A lone tyrosine marks the binding site, on a strand that runs into a loop rich in acidic residues. The target is Immunity protein 8 of a polymorphic toxin system from the Bacteroidota/Chlorobiota group, and the binder is a helical miniprotein of 92 residues. All structures and outcomes here are computed from models, not measured.

Target: MKKPELKYLISTELDEGELPENPDNCSVFIEANIGLEAEEGSDIFSFHVVTPSFLENDDKPRWGRGYLIIDYFSWELVEKSIQKLLRHCNGKNWDEISTQLSKELHWEFDNYKENEG

Starting binder: MSEETREALQAKLAIVDGVYPDLKARVKDFVDNSTTASAAEKKEGMRLLDKLYLTRKHMYQALNNGDADGFMSLYPRFFKTAGKILALIAAH

The predicted pose of the binder on its target:
């Protein structure tokens, strides 16, 4: 069985180590570079880190996939949460692992369509 | 957004596209060929390149969605990331 590995986390909304203006009331878009342990190659998975206070103030319905709900934004907690998810994912190949990851995260190829143009 | 605003953002994106291929090539050369950079530094180079790629991708998305504020929040961050890439490479 092969194991997924978090290569790194990226936010285009935050500089490295930067916190959102209100860490206890925020929504931050995070992109995770994930591939197989000890192998080159990776795919991008994405999710929103949100606080309950943000969700209370944003009175719009939404589906739950792609959300990590935490009391406050911290890079340490976000990374620990992703590592916990990865510890429960394994499979024979990347197709099986990426399918498991896609149940919680948005895989970069989930929305791949003919609209390449 | 207005036609003038769209044209201004397109011009900024053309600057990004003029710089991005060279930075990508420099990072790949650094990762593949540097003899003084540690494994951790090479990994940081690849992370910065992915951030550069995603920032550019999100600027295209913002332009396509008419989101001038989103575009302008990303534009300086692209060049900040570019600067970090150049600083990392220059240290080696």
């Amino acid at each position: 069985m092969k194991k997924p590995e978090l290569k790194y986390l990226i936010s285009t909304e935050l500089d490295e180590g930067e916190l959102p203006e209100n860490p206890d009331n925020c929504s931050v878009f995070i992109e995770a570079n994930i591939g197989l342990e000890a192998e080159e190659g990776s795919d991008i998975f994405s999710f929103h880190v949100v606080t309950p206070s943000f969700l209370e103030n944003d009175d719009k319905p939404r589906w739950g996939r792609g959300y990590l709900i935490i009391d406050y934004f911290s890079w340490e907690l976000v990374e620990k949460s992703i590592q916990k998810l990865l510890r429960h994912c394994n499979g024979k190949n990347w197709d099986e692992i990426s399918t498991q990851l896609s149940k919680e995260l948005h895989w970069e190829f989930d929305n791949y369509k003919e609209n390449e143009g | 957004m207005s036609e003038e605003t769209r044209e201004a953002l397109q011009a900024k994106l053309a600057i990004v596209d003029g710089v991005y291929p060279d930075l990508k090539a420099r990072v790949k050369d650094f990762v593949d060929n540097s003899t003084t950079a540690s494994a951790a530094e090479k990994k940081e180079g690849m992370r910065l390149l992915d951030k550069l790629y995603l920032t550019r991708k999100h600027m295209y998305q913002a332009l396509n969605n008419g989101d001038a504020d989103g575009f302008m929040s990303l534009y300086p961050r692209f060049f900040k990331t570019a600067g970090k890439i150049l600083a990392l490479i220059a240290a080696h």

The target presents K7, Y8, I10, F29, E31, N33 and I44 on strands, and S11, T12, E13, L14, D15, E16 and E18 in the loop. Every other residue named below, including each one mutated, is the binder's. The running best begins as the starting binder.

## Design 1

Problem: M46, on helix 2, hydrogen-bonds to the target's Y8 through its backbone. Would M46R hurt binding?

Solution: No, the model shows no real effect. R46 only grazes Y8, suggesting that this side chain matters little. The mutation is not kept.

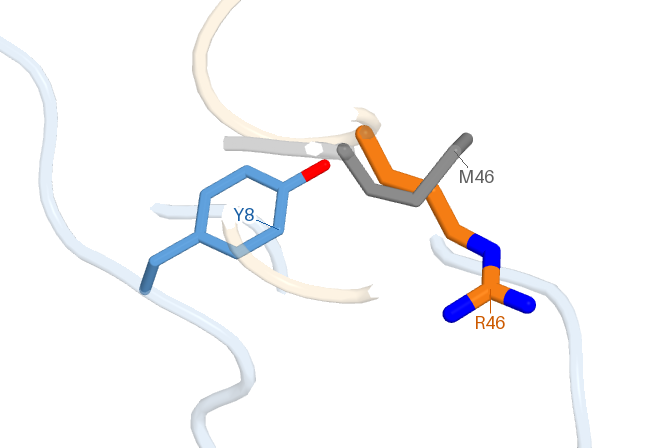
M46R beside target Y8, with the old side chain gray, the new one orange and target residues blue. Only one of the repeated predictions is pictured each time, with dashes for its possible hydrogen bonds; only those that persist from model to model count as bonds in the text.

## Design 2

Problem: R77, on helix 3, forms salt bridges with D15 and E18 and a hydrogen bond to the E13 backbone. Is R77L better, worse or the same?

Solution: Worse, by prediction. Leucine rests against T12 but makes none of those bonds. The acidic loop probably needs a positive partner here.

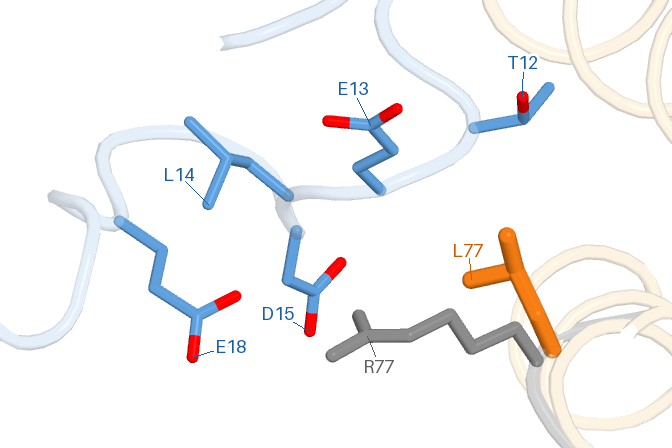
R77L with target T12, E13, D15 and E18.

## Design 3

Problem: K51, on helix 2, lies against I10, bonds to the S11 and L14 backbones and pairs with E16. Would K51V strengthen the grip?

Solution: No, the predicted grip weakens. Valine keeps only the I10 contact, so lysine's charged tip likely earns its place.

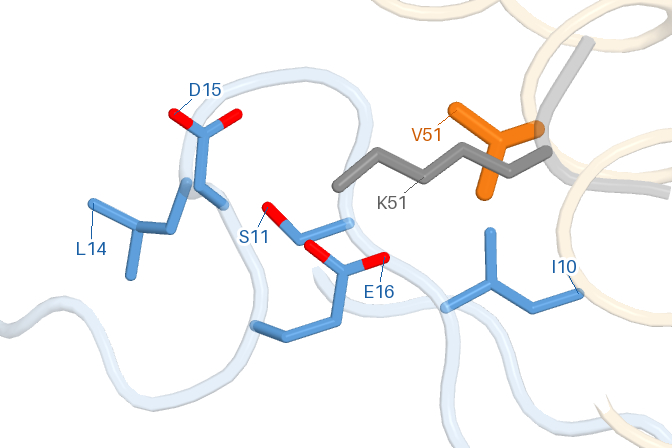
K51V with target I10, S11, L14 and E16.

## Design 4

Problem: R47 touches Y8 and pairs with E16, L54 meets I10 and E31, T55 skims T12, and R77 holds the loop. What is the net effect of R47Y, L54N, T55D and R77D?

Solution: A large predicted loss. The model finds no reliable bound arrangement. Removing two positive charges and adding two negative ones near an acidic loop plausibly causes repulsion, though no single mutation can be blamed.

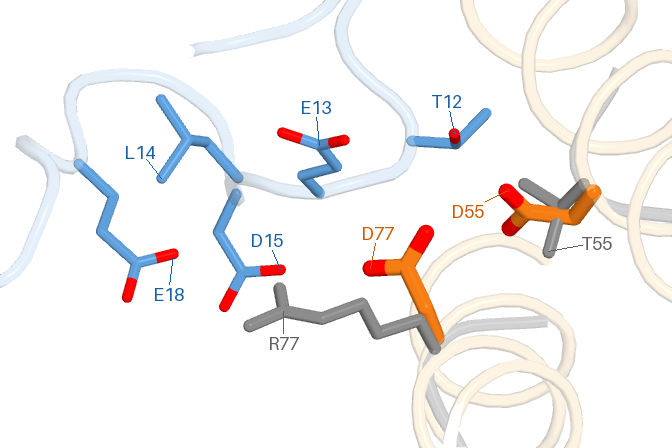
R77D and T55D, laid onto the earlier design's pose, near target T12, E13, D15 and E18.

## Design 5

Problem: D50, on helix 2, touches Y8 and hydrogen-bonds to Y8 and N33, while M46's backbone bonds to Y8. Should M46R with D50T be avoided?

Solution: No, the pair boosts predicted binding and becomes the running best. T50 settles against I10, R46 grazes Y8, and K43 shifts from K7 to Y8. Since M46R alone is neutral, D50T probably supplies the gain, perhaps by removing a charge from beside nonpolar I10.

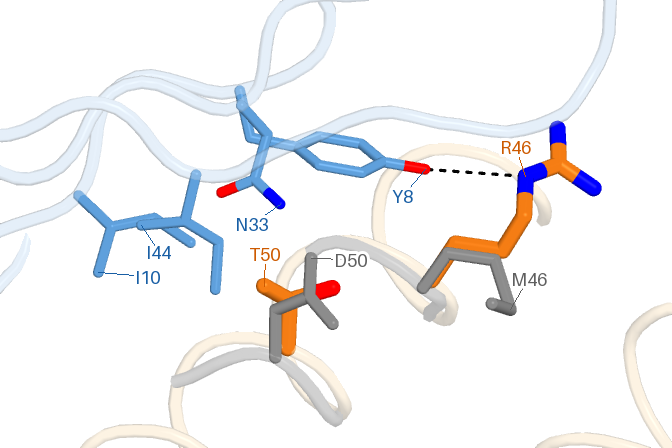
D50T and M46R with target Y8, I10 and N33.

## Design 6

Problem: L74, on helix 3, leans on T12. Is L74Y bad news?

Solution: Yes, predicted binding falls. Tyrosine still touches T12, so the contacts do not explain the loss.

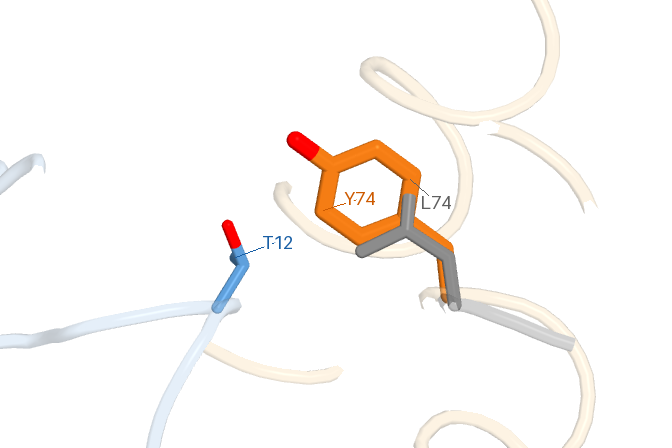
L74Y beside target T12.

## Design 7

Problem: L54, on helix 2, sits against I10 and E31. Would L54M hurt binding?

Solution: Yes, it is predicted to hurt badly. Methionine keeps E31 and reaches I44 but leaves I10. Leucine's forked end may fit this spot better than an unbranched chain.

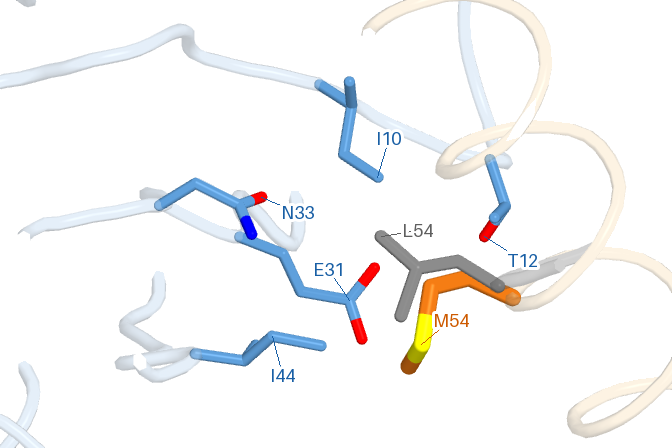
L54M with target I10, E31 and I44.

## Design 8

Problem: R47 touches Y8 and I10 and pairs with E16, and T50 touches I10. Is R47K with T50I better, worse or the same?

Solution: About the same in the model, and neither is kept. K47 retains the salt bridge and I50 adds contact with Y8 and N33, while K51 and K84 lose their bridges to E16. Gains and losses may cancel.

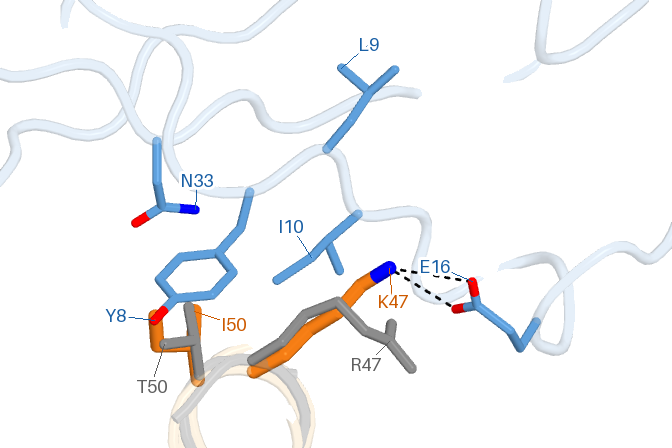
R47K and T50I with target Y8, I10, E16 and N33.

## Design 9

Problem: K80, on helix 3, lies along D15 and forms a salt bridge with it. Would K80R strengthen the grip?

Solution: Yes, predicted binding strengthens, making this the running best. R80 keeps the same contacts, while K51 and K84 now lie against E16, though K84 loses its bridge. Arginine's broad guanidinium group may hold the D15 carboxylate better.

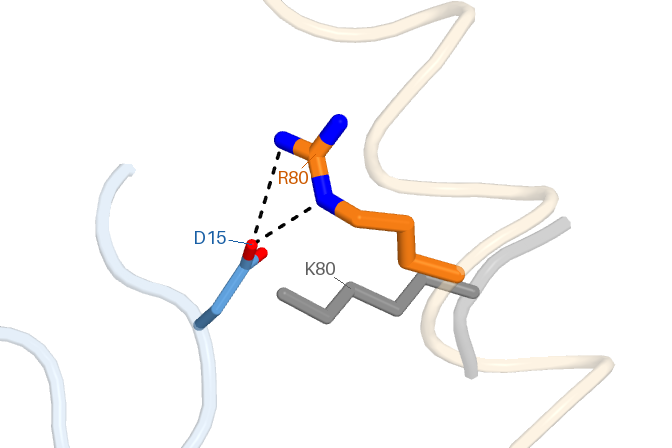
K80R beside target D15.

## Design 10

Problem: H58, on helix 2, touches T12 and hydrogen-bonds to E31, and R80 pairs with D15. What is the net effect of H58Y and R80K?

Solution: A large computed loss. Y58 keeps the bond and adds contact with F29 and E31, and K80 still pairs with D15, but L54 leaves I10. Undoing K80R probably costs something, and the larger ring may also crowd the interface.

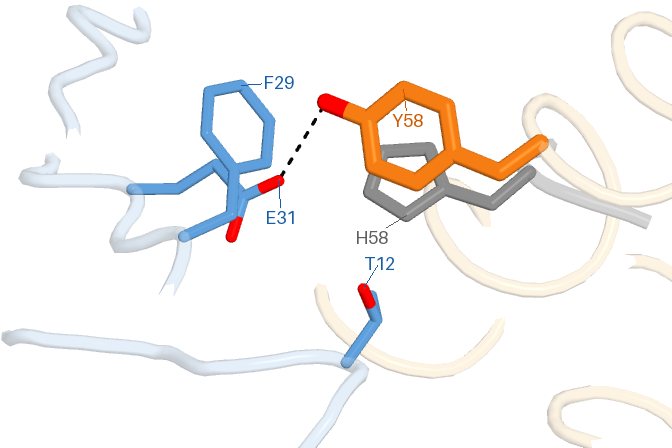
H58Y with target T12, F29 and E31.

## Design 11

Problem: L54 again rests on I10 and E31. Should L54I be avoided?

Solution: Yes, predicted binding drops. Isoleucine trades both partners for T12 and I44, and L74 loses T12. As with methionine, shape seems to matter beyond hydrophobicity.

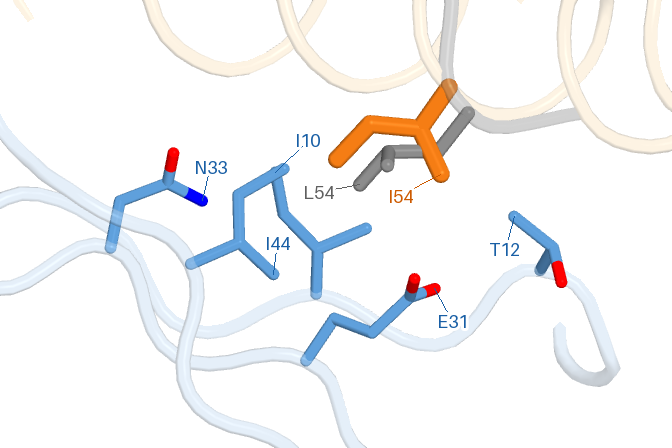
L54I with target I10, T12, E31 and I44.

## Design 12

Problem: R47, on helix 2, spans Y8, I10 and E16, forming a salt bridge with the last. Is R47Q bad news?

Solution: Yes, very bad news in the model. Glutamine keeps Y8 and I10 but loses E16. Lysine is tolerated here in design 8, so positive charge is probably what counts.

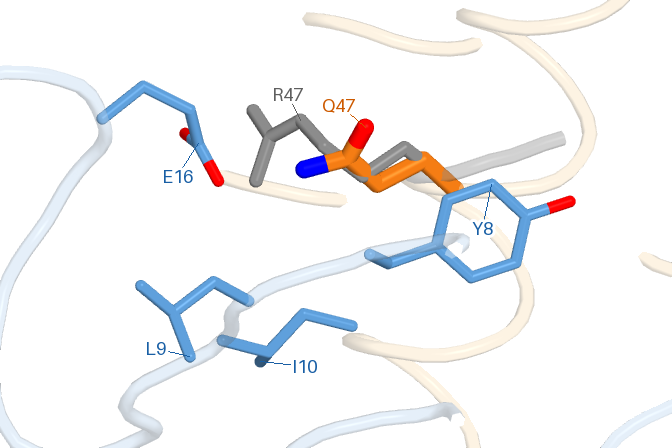
R47Q with target Y8, I10 and E16.

## Design 13

Problem: On helix 2, K43 touches Y8 and T55 skims T12. Neither L49 nor the binder's K12, on helix 1, steadily meets the target. Would K12L, K43H, L49T and T55A together hurt?

Solution: No, they are predicted to help, and all four enter the running best. H43 keeps Y8 and bonds to the K7 backbone, and T50 gains Y8. A55 still skims T12, and the other two stay out of contact. The new bond may contribute, but the credit cannot be divided.

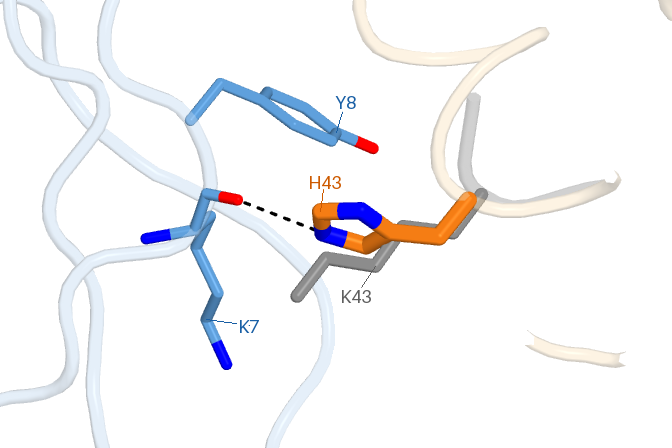
K43H with target K7 and Y8.

## Design 14

Problem: H58 touches T12 and E31 and hydrogen-bonds to E31. Is H58V better, worse or the same?

Solution: Far worse, by prediction. Valine makes no lasting target contact, presumably being too short, and cannot donate a side-chain hydrogen bond.

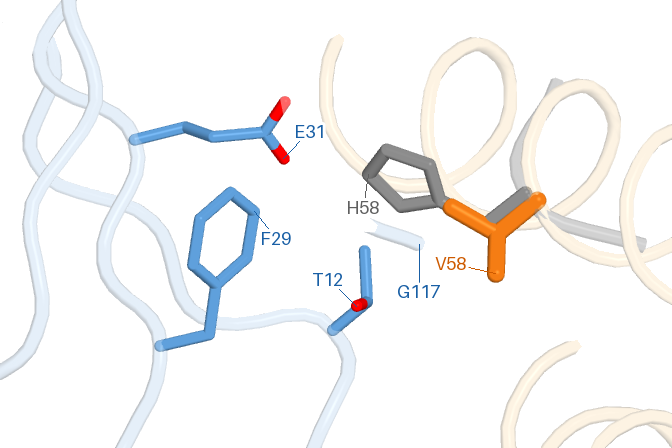
H58V with target T12, F29 and E31.

## Design 15

Problem: A55 skims T12, and R77 engages E13, D15 and E18. Would A55Q with R77S strengthen the grip?

Solution: No, the modelled grip weakens sharply. Both new residues bond to the T12 backbone, but that apparently cannot replace arginine's salt bridges. The effect of A55Q alone is unknown.

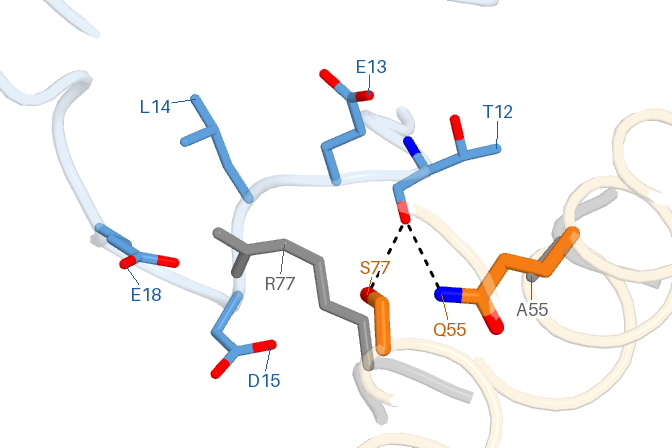
R77S and A55Q with target T12, E13, D15 and E18.

## Design 16

Problem: Q61, D69 and S73 have no steady target partner, and R80 pairs with D15. What is the net effect of Q61M, D69E, S73E and R80K?

Solution: A large predicted loss. The first three stay out of contact and K80 keeps D15, while K51 loses its bond to S11. Giving up R80 and adding negative charge may both contribute, but the contacts leave the size of the drop unexplained.

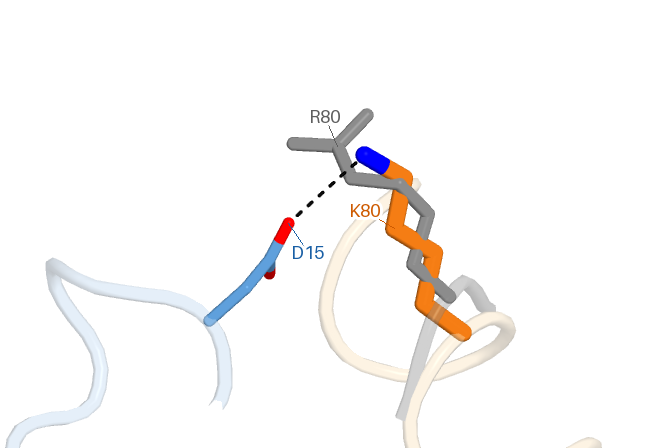
R80K beside target D15.

## Design 17

Problem: L48 touches E16, T50 meets Y8 and I10, Y53 brushes I44, and R77 holds the loop. Should the combination of L48R, T50D, Y53F and R77H be avoided?

Solution: Yes, predicted binding drops steeply. R48 hardly reaches E16, D50 loses I10, and F53 loses touch with the target. H77 bonds to E13 and D15 but forms no salt bridges. The changes at 50 and 77 are likely culprits, though neither is isolated.

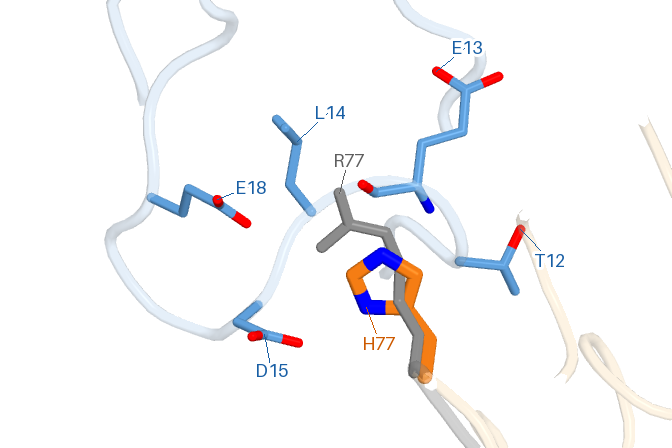
R77H with target E13, D15 and E18.

## Design 18

Problem: H58 bonds to E31 and R80 pairs with D15. Are H58Y and R80K bad news for the present running best?

Solution: Yes, the predicted loss is again large. Y58 adds F29 and K80 keeps D15, but L54 once more leaves I10. The repeat suggests that extra contact at 58 can disturb the fit nearby.

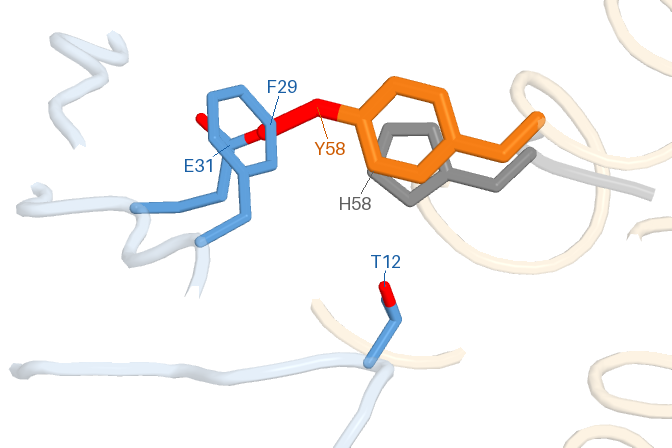
H58Y with target T12, F29 and E31.

## Design 19

Problem: R46 now lies against Y8. Would R46K hurt binding?

Solution: No, the model suggests no real effect. Lysine also touches Y8, consistent with a tolerant position, and R46 stays.

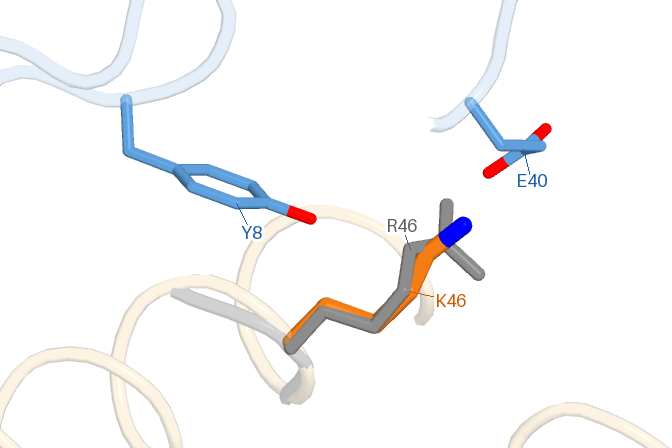
R46K beside target Y8.

## What the target wants

The overall best is design 13, carrying K12L, K43H, M46R, L49T, D50T, T55A and K80R. It is predicted to bind far better than the starting binder, with a confidently modelled interface.

Final binder: MSEETREALQALLAIVDGVYPDLKARVKDFVDNSTTASAAEKHEGRRLTTKLYLARKHMYQALNNGDADGFMSLYPRFFRTAGKILALIAAH

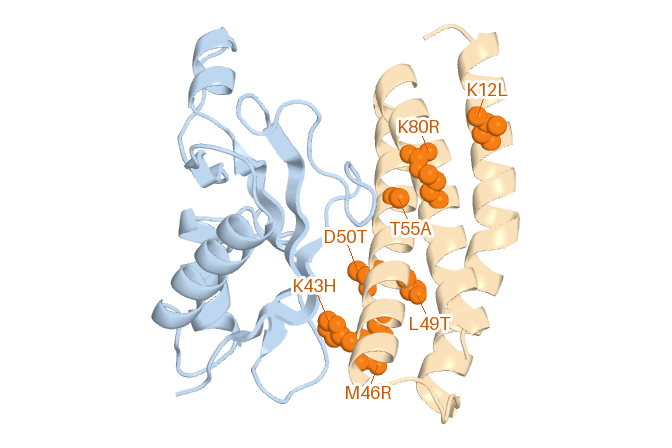
The final complex, with the target pale blue, the binder pale orange and side chains that differ from the start as orange spheres.

The predictions favor positive side chains facing the target's acidic loop: arginine or perhaps lysine at binder position 47 and lysine at 51 for E16, arginine at 77 for D15 and E18, and arginine over lysine at 80 for D15.

Along the target's strands, they favor an uncharged residue such as threonine at 50 against Y8 and I10, leucine at 54 against I10 and E31, and histidine at 58 bonding to E31. Leucine at 74 suits T12. Histidine at 43 belongs to a favorable group of mutations, while 46 accepts methionine, arginine or lysine.

The predictions argue against removing positive charge at 47, 51 or 77, reshaping L54, or putting valine at 58 or tyrosine at 74. Tyrosine at 58 and added acids near the loop also look unfavorable, though they appear only alongside other mutations.